Q: The target is adenine phosphoribosyltransferase from Cyberlindnera fabianii: MLSQEIQIIAQELKGALHQYPNFPSEGILFEDFLPIFRSPVLFKKLVRAFKLHLESAFPDTNIDYIVGLESRGFLFGPSVALEIGAGFVPVRKAGKLPGKTASATYVKEYGEDKFEIQLEAIPEGSNVVVMDDIIATGGSAKAAEQLIKAVGANLIEFNFVMELDFLKGTEKLAAPSFTLLSGQTEKLKN

The starting minibinder, our first reference, is: GDEILEISIEEFKEWLKKNFGVELDDKALILLIAVQMENDYGMPKEIRKENGKFKVTVPRKDD

Folding the sequences together gives this model.
Amino acid sequence: MLSQEIQIIAQELKGALHQYPNFPSEGILFEDFLPIFRSPVLFKKLVRAFKLHLESAFPDTNIDYIVGLESRGFLFGPSVALEIGAGFVPVRKAGKLPGKTASATYVKEYGEDKFEIQLEAIPEGSNVVVMDDIIATGGSAKAAEQLIKAVGANLIEFNFVMELDFLKGTEKLAAPSFTLLSGQTEKLKN
Amino acid sequence: GDEILEISIEEFKEWLKKNFGVELDDKALILLIAVQMENDYGMPKEIRKENGKFKVTVPRKDD
């Protein structure tokens, strides 16, 4: 259950989304969350909401790393890592990381994509949280699950800013998930 | 320059039903395309339905 403070923050952040009507097609209301990052006050509240959630949900677990998925997990993952005393490790599309990597492929409707993580980045047995901006089908998150398993780390939770919940992408994940701005898809359908 | 990608609507719906067990209307399909294409190509400039396909206008994938 969300704490009262997290719920208040989530409502404030929802009010800051920029809505683009009839974009990219007639009848679509597209919501852009980038304005949150342009406000130091709102950006701090975003980071605090994730910190509060992790402290409440996992009070007896030391979270060693935040793993951010390319590219929008990089927008806030490092800031949350600093606030909770964790390191930050990026997951990138294949071919972008130096050194030895683990890789995992996920299928999209128009092709495949491949994510990589450096084998040396996360000590075996570390506790990690994976962060990204939006979960849709869950394919990218499922690939991240495989990467975390490949390096021998413990995936504690997925954290997302938003979710396309009509796709039920979180249901295919083995680890639990938390979405800060849940329920936004009802607005898009209207 | 911009690219135009084509997605067969019938094949997309079949793929979603097979892999995720969902049936989506055109608005939900368009939103899913926009979210996924932004990650790969950048924000689509337009998505239009034409001849049983979505025609997706995107910026270049890599600069």
């Amino acid at each position: 259950m969300l704490s009262q403070e997290i719920q208040i923050i989530a409502q404030e952040l929802k009010g800051a989304l920029h809505q683009y009507p009839n974009f990219p097609s007639e009848g679509i209301l597209f919501e852009d969350f980038l304005p949150i990052f342009r406000s130091p006050v709102l950006f701090k509240k975003l980071v605090r909401a994730f910190k509060l959630h992790l402290e409440s949900a996992f009070p007896d677990t030391n979270i060693d790393y935040i793993v951010g998925l390319e590219s929008r997990g990089f927008l806030f993952g490092p800031s949350v890592a600093l606030e909770i005393g964790a390191g930050f490790v990026p997951v990138r599309k294949a071919g972008k990381l130096p050194g030895k990597t683990a890789s995992a492929t996920y299928v999209k409707e128009y092709g495949e994509d491949k994510f990589e993580i450096q084998l040396e980045a996360i000590p075996e047995g570390s506790n990690v949280v994976v962060m990204d901006d939006i979960i849709a089908t869950g394919g990218s998150a499922k690939a991240a699950e495989q990467l975390i398993k490949a390096v021998g780390a413990n995936l504690i939770e997925f954290n997302f800013v938003m979710e396309l919940d009509f796709l039920k992408g979180t249901e295919k994940l083995a680890a639990p998930s938390f979405t800060l701005l849940s329920g936004q898809t009802e607005k898009l359908k209207n | 320059g911009d690219e135009i990608l084509e997605i067969s609507i019938e094949e997309f719906k079949e793929w979603l039903k097979k892999n995720f067990g969902v049936e989506l209307d055109d608005k939900a399909l368009i939103l899913l395309i926009a979210v996924q294409m932004e990650n790969d190509y950048g924000m689509p400039k337009e998505i239009r339905k034409e001849n049983g396909k979505f025609k997706v206008t995107v910026p270049r994938k890599d600069d």

A: Every structure and effect on binding here is predicted, not measured.

Q: What consequence do the binder edits I7H, K27H and P44W have for binding?

A: Predicted binding becomes far weaker, so the reference stays. In the binder's second helix, Lys27 rests against target Gly27 and Ile28, while the binder's strand residue Ile7 and loop residue Pro44 only graze the target. The variant cannot be placed reliably, and no single edit can be blamed.

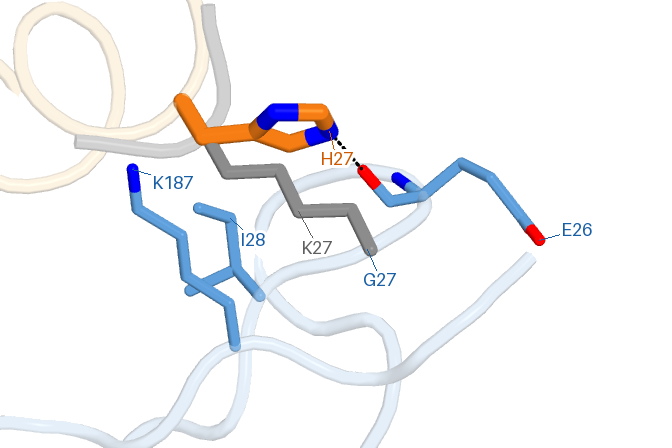
K27H near target Gly27 and Ile28, with the old side chain gray, the new one orange and target residues blue. Here and below, any dashes link polar atoms that lie close in one sampled model; the text counts only contacts that most of the models share.

Q: If we make N19D and K27G, do we lose affinity?

A: No, predicted affinity is about the same, and the reference stays. Position 19, in the binder's first helix, grazes target Lys172 either way. Glycine gives up the lysine's packing, but binder Asp25 gains a salt bridge to target Lys187, which may compensate.

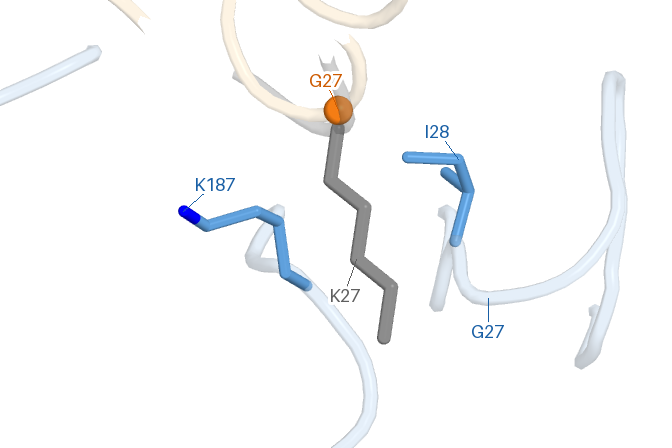
K27G beside target Gly27, Ile28 and Lys187.

Q: What would you expect Q36N and E38Y to do to binding strength?

A: They are expected to weaken it, so neither is kept. In the second helix, binder Gln36 lies against target Tyr110, and binder Glu38 forms a salt bridge with target Arg72. Asparagine is shorter and tyrosine uncharged, so either contact could suffer, though the variant's placement is uncertain.

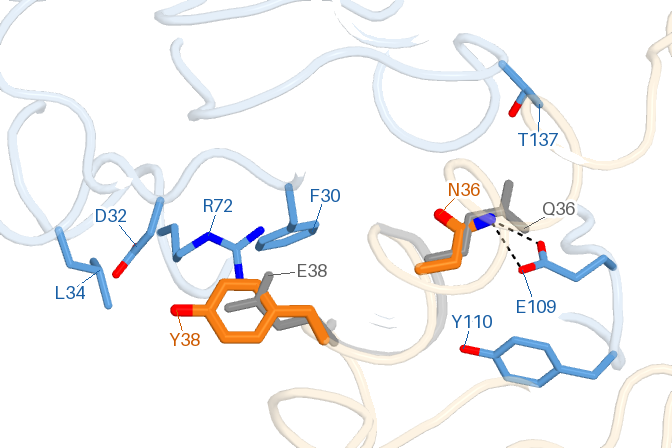
Q36N and E38Y with target Arg72, Glu109 and Tyr110.

Q: How do V35I and D40V affect binding?

A: It is predicted to weaken, and both are dropped. Binder Val35 sits against target Ile134 and Leu164. Further along the helix, binder Asp40 pairs with target Lys93 and Lys108 and hydrogen-bonds to Tyr110. No dependable complex emerges, but valine plausibly suits those polar partners poorly, and isoleucine could crowd its site.

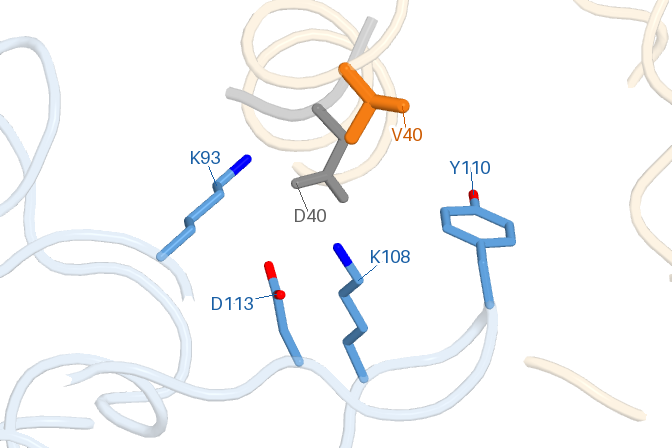
D40V among target Lys93, Lys108, Tyr110 and Asp113.

Q: Do A28Q and I33L cost us affinity?

A: No, we gain predicted affinity, and this becomes the reference. Both lie in the second helix. Binder Gln28 meets target Phe166, as alanine does, while binder Leu33 brushes target Glu109 and Tyr110, where isoleucine has no steady contact. These small differences do not clearly explain the gain.

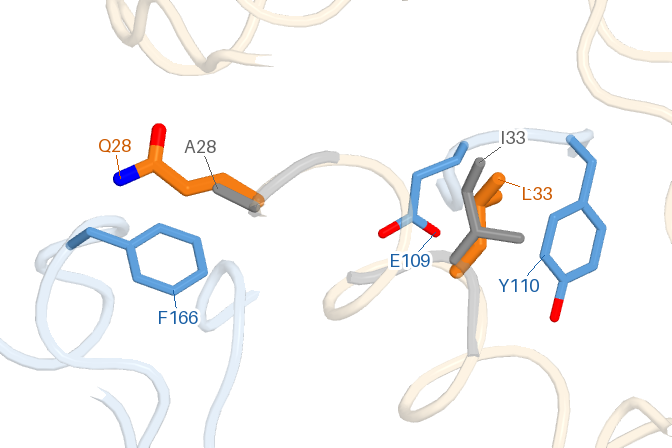
A28Q and I33L with target Glu109, Tyr110 and Phe166.

Q: What should E11K, N39R and D40S do to binding, if anything?

A: Next to nothing is predicted, so the reference stays. Binder Asn39 only grazes target Lys93, whereas arginine forms salt bridges with target Asp132 and Asp133. Binder Ser40 trades aspartate's salt bridges for hydrogen bonds to target Lys108 and Asp113, and binder Lys11, in the first helix, brushes target Glu109. Gains and losses may cancel.

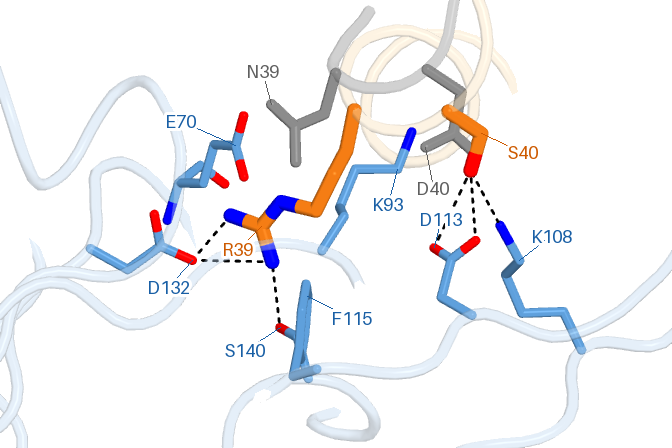
N39R and D40S among target Lys93, Lys108, Asp113 and Asp132.

Q: What follows for binding from Q28M and L32K?

A: Modelled binding becomes far weaker, and neither is kept. Binder Gln28 contacts target Phe166, and binder Leu32, a helical turn away, nestles against target Glu109, Thr137 and Leu167. Burying a charge beside that target leucine could be costly, but the variant has no trustworthy placement and methionine may contribute.

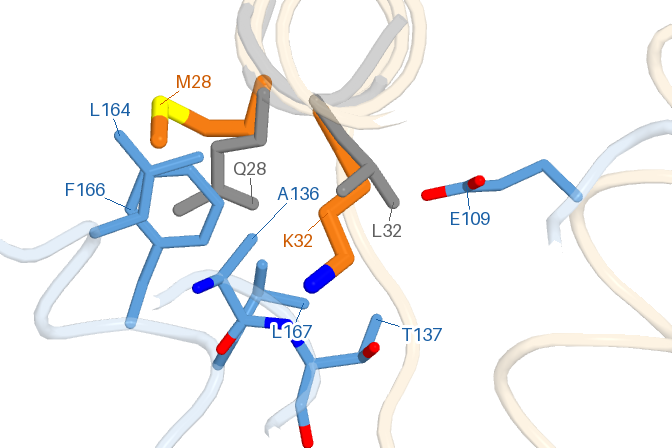
L32K and Q28M, laid onto the reference's pose, near target Thr137, Phe166 and Leu167.

Q: If we make L33H, E38Y and E46S, do we lose affinity?

A: Yes, predicted affinity falls sharply, so the reference stays. Binder Leu33 and strand residue Glu46 touch the target only lightly, and the new contacts cannot be resolved. Both variants containing E38Y fare badly, which suggests, without isolating it, that the salt bridge to target Arg72 matters.

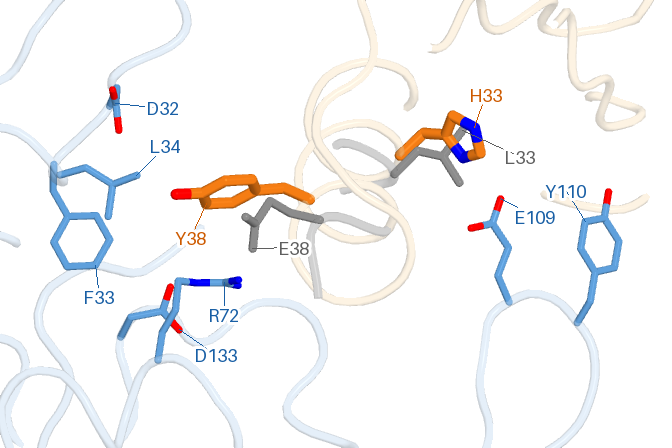
E38Y and L33H with target Arg72, Glu109 and Tyr110.

Q: What would you expect from N19K, F20Y and Q36E?

A: Stronger binding is expected, and this variant becomes the reference. In the first helix, binder Lys19 now grazes target Val107, and binder Tyr20 keeps phenylalanine's contact with target Thr137 and adds Lys172. Binder position 36 leaves target Glu109 for light contacts with Tyr106, Lys108, Ala136 and Thr137. A negative charge may suit the vicinity of that lysine, but the credit cannot be divided.

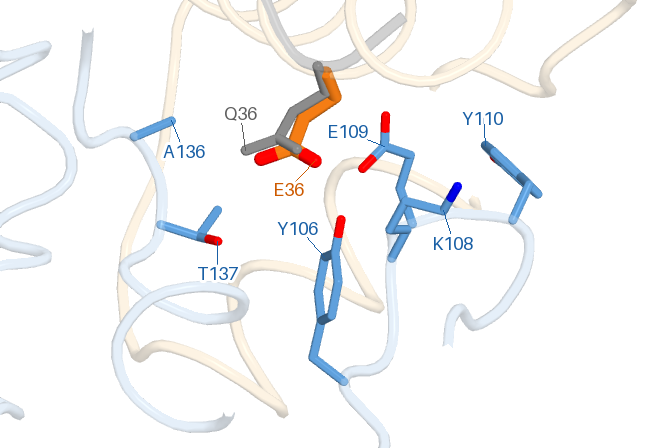
Q36E among target Tyr106, Lys108, Glu109 and Thr137.

Q: What consequence do K27N and I30V have?

A: Essentially none for predicted binding, and neither is kept. Early in the second helix, binder Asn27 retains target Ile28 but loses Gly27. Binder Val30 covers target Pro24, Ser25 and Ile28 just as isoleucine does, so this target loop seems to tolerate smaller partners.

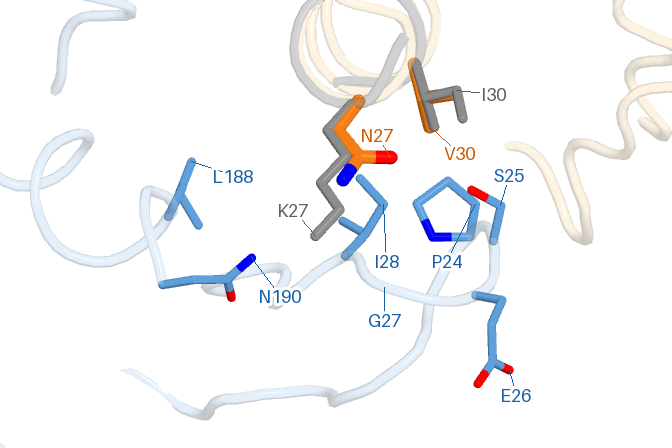
I30V and K27N beside target Pro24, Ser25, Gly27 and Ile28.

Q: Do we lose affinity with N39R and D40S on the current reference?

A: No, we gain predicted affinity, and both carry forward. Like asparagine, binder Arg39 has a backbone hydrogen bond with target Lys93. It adds a salt bridge to target Asp132, hydrogen bonds to Ser140 and the Glu70 backbone, and packing against Asp113 and Phe115. Binder Ser40 hydrogen-bonds to target Lys108 and Asp113, sacrificing salt bridges but removing a negative charge beside that aspartate.

The same pair is neutral alongside E11K on the earlier reference, so context seems to matter. Perhaps binder Glu36 now makes the charge at position 40 dispensable.

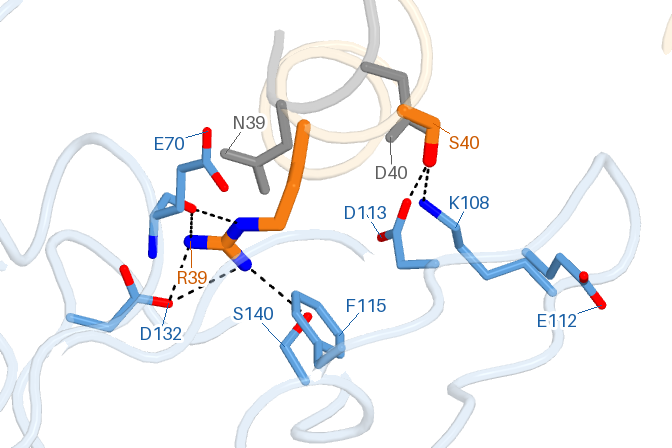
N39R and D40S with target Glu70, Asp113, Phe115, Asp132 and Ser140.

Q: What are E11K and L31M likely to do to binding?

A: They are predicted to strengthen it, giving a new reference. Binder Lys11 replaces a negative charge near target Glu109, plausibly easing repulsion. In the second helix, binder Met31 leans on target Ile28, whereas leucine contacts target Leu164, Phe166 and Leu188. Binder Trp15 also gains target Tyr106. Either edit could be responsible.

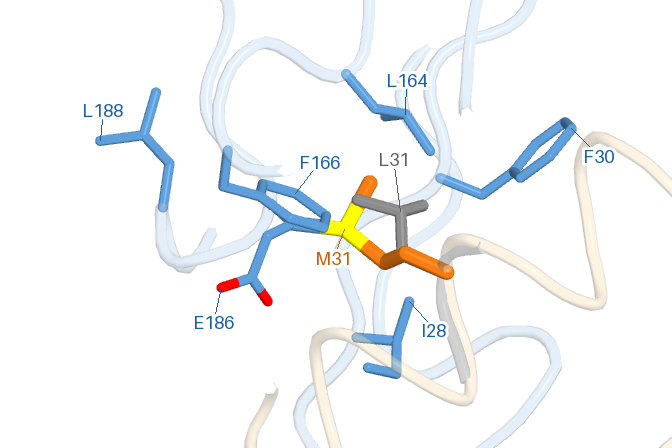
L31M among target Ile28, Leu164, Phe166 and Leu188.

Q: How does binding respond to M31Y and L33D?

A: Modelled binding becomes far weaker, and both are dropped. Binder Tyr31 keeps target Ile28 and adds Phe30, Leu164 and Leu188. However, binder Leu33 packs against target Tyr110 in the reference, and aspartate hardly reaches it; binder Phe12 loses that ring too. Disrupting this nonpolar cluster may outweigh the added contacts, or the bulkier tyrosine may itself fit poorly.

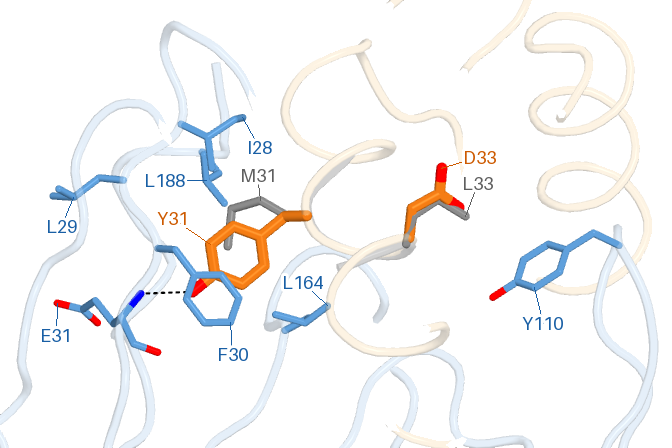
M31Y and L33D with target Ile28, Phe30, Tyr110 and Leu164.

Q: If we make L32A and M43Q, does affinity drop?

A: No, computed affinity is roughly kept, and the reference stays. Binder Ala32 retains target Leu167 but loses Thr137, and binder Gln43, in a loop, retains target Phe23 but loses Phe30. Neither lost contact appears essential.

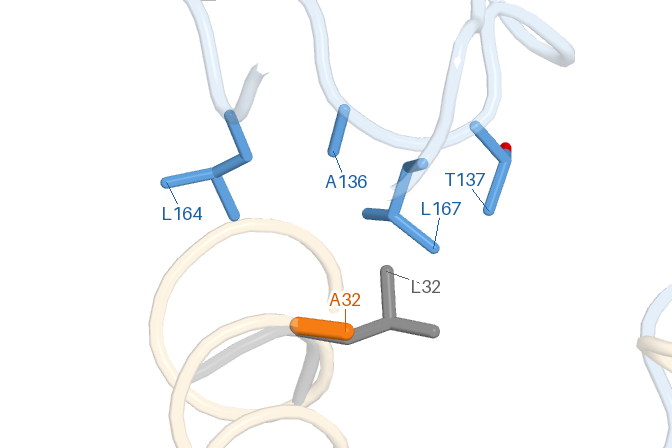
L32A near target Thr137 and Leu167.

Q: What would you expect E36W and M37W to do to the strength of binding?

A: They are predicted to weaken it greatly, so neither is kept. In the reference, binder Glu36 hydrogen-bonds to target Tyr106 and Thr137, and through its backbone to target Lys108; tryptophan packs there but keeps only the bond to Tyr106. Binder Trp37 meets target Tyr110, as methionine does, while binder Ile7 and Phe12 lose it. The large rings may disturb both the polar network and the neighboring packing.

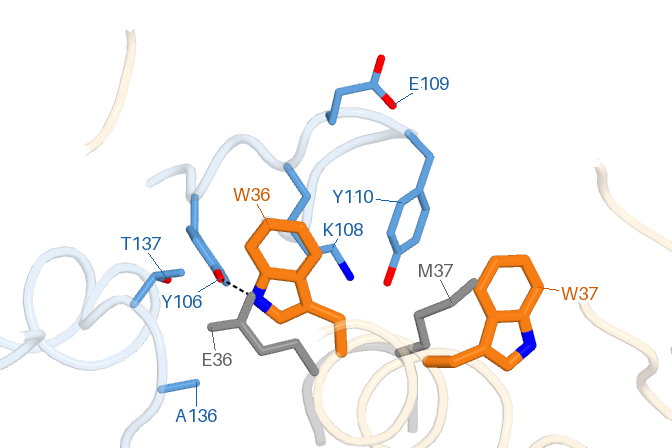
E36W and M37W among target Tyr106, Lys108, Tyr110 and Thr137.

Q: Which design is best overall?

A: The current reference, which carries E11K, N19K, F20Y, A28Q, L31M, I33L, Q36E, N39R and D40S. It is predicted to bind far better than the start, with a confidently modelled interface. Its sequence is: GDEILEISIEKFKEWLKKKYGVELDDKQLIMLLAVEMERSYGMPKEIRKENGKFKVTVPRKDD

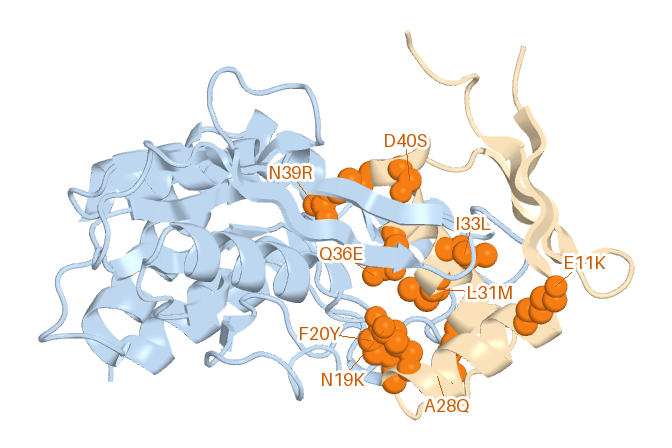
The final complex, target pale blue and binder pale orange, with side chains changed from the start as orange spheres.

Q: What does this target want from a binder?

A: The predictions favor a second helix with a polar end: binder Glu36 for target Tyr106 and Thr137, binder Glu38 for target Arg72, binder Arg39 for target Asp132, and binder Ser40 for target Lys108 and Asp113. They favor nonpolar side chains at binder positions 30 to 35, and binder Ile7, Phe12, Leu33 and Met37 around target Tyr110. Binder positions 27, 30 and 32 appear to tolerate smaller residues.

Judging from combined edits, the predictions suggest avoiding lysine at binder position 32, aspartate at 33, bulky aromatics at 36 to 38, and valine at 40.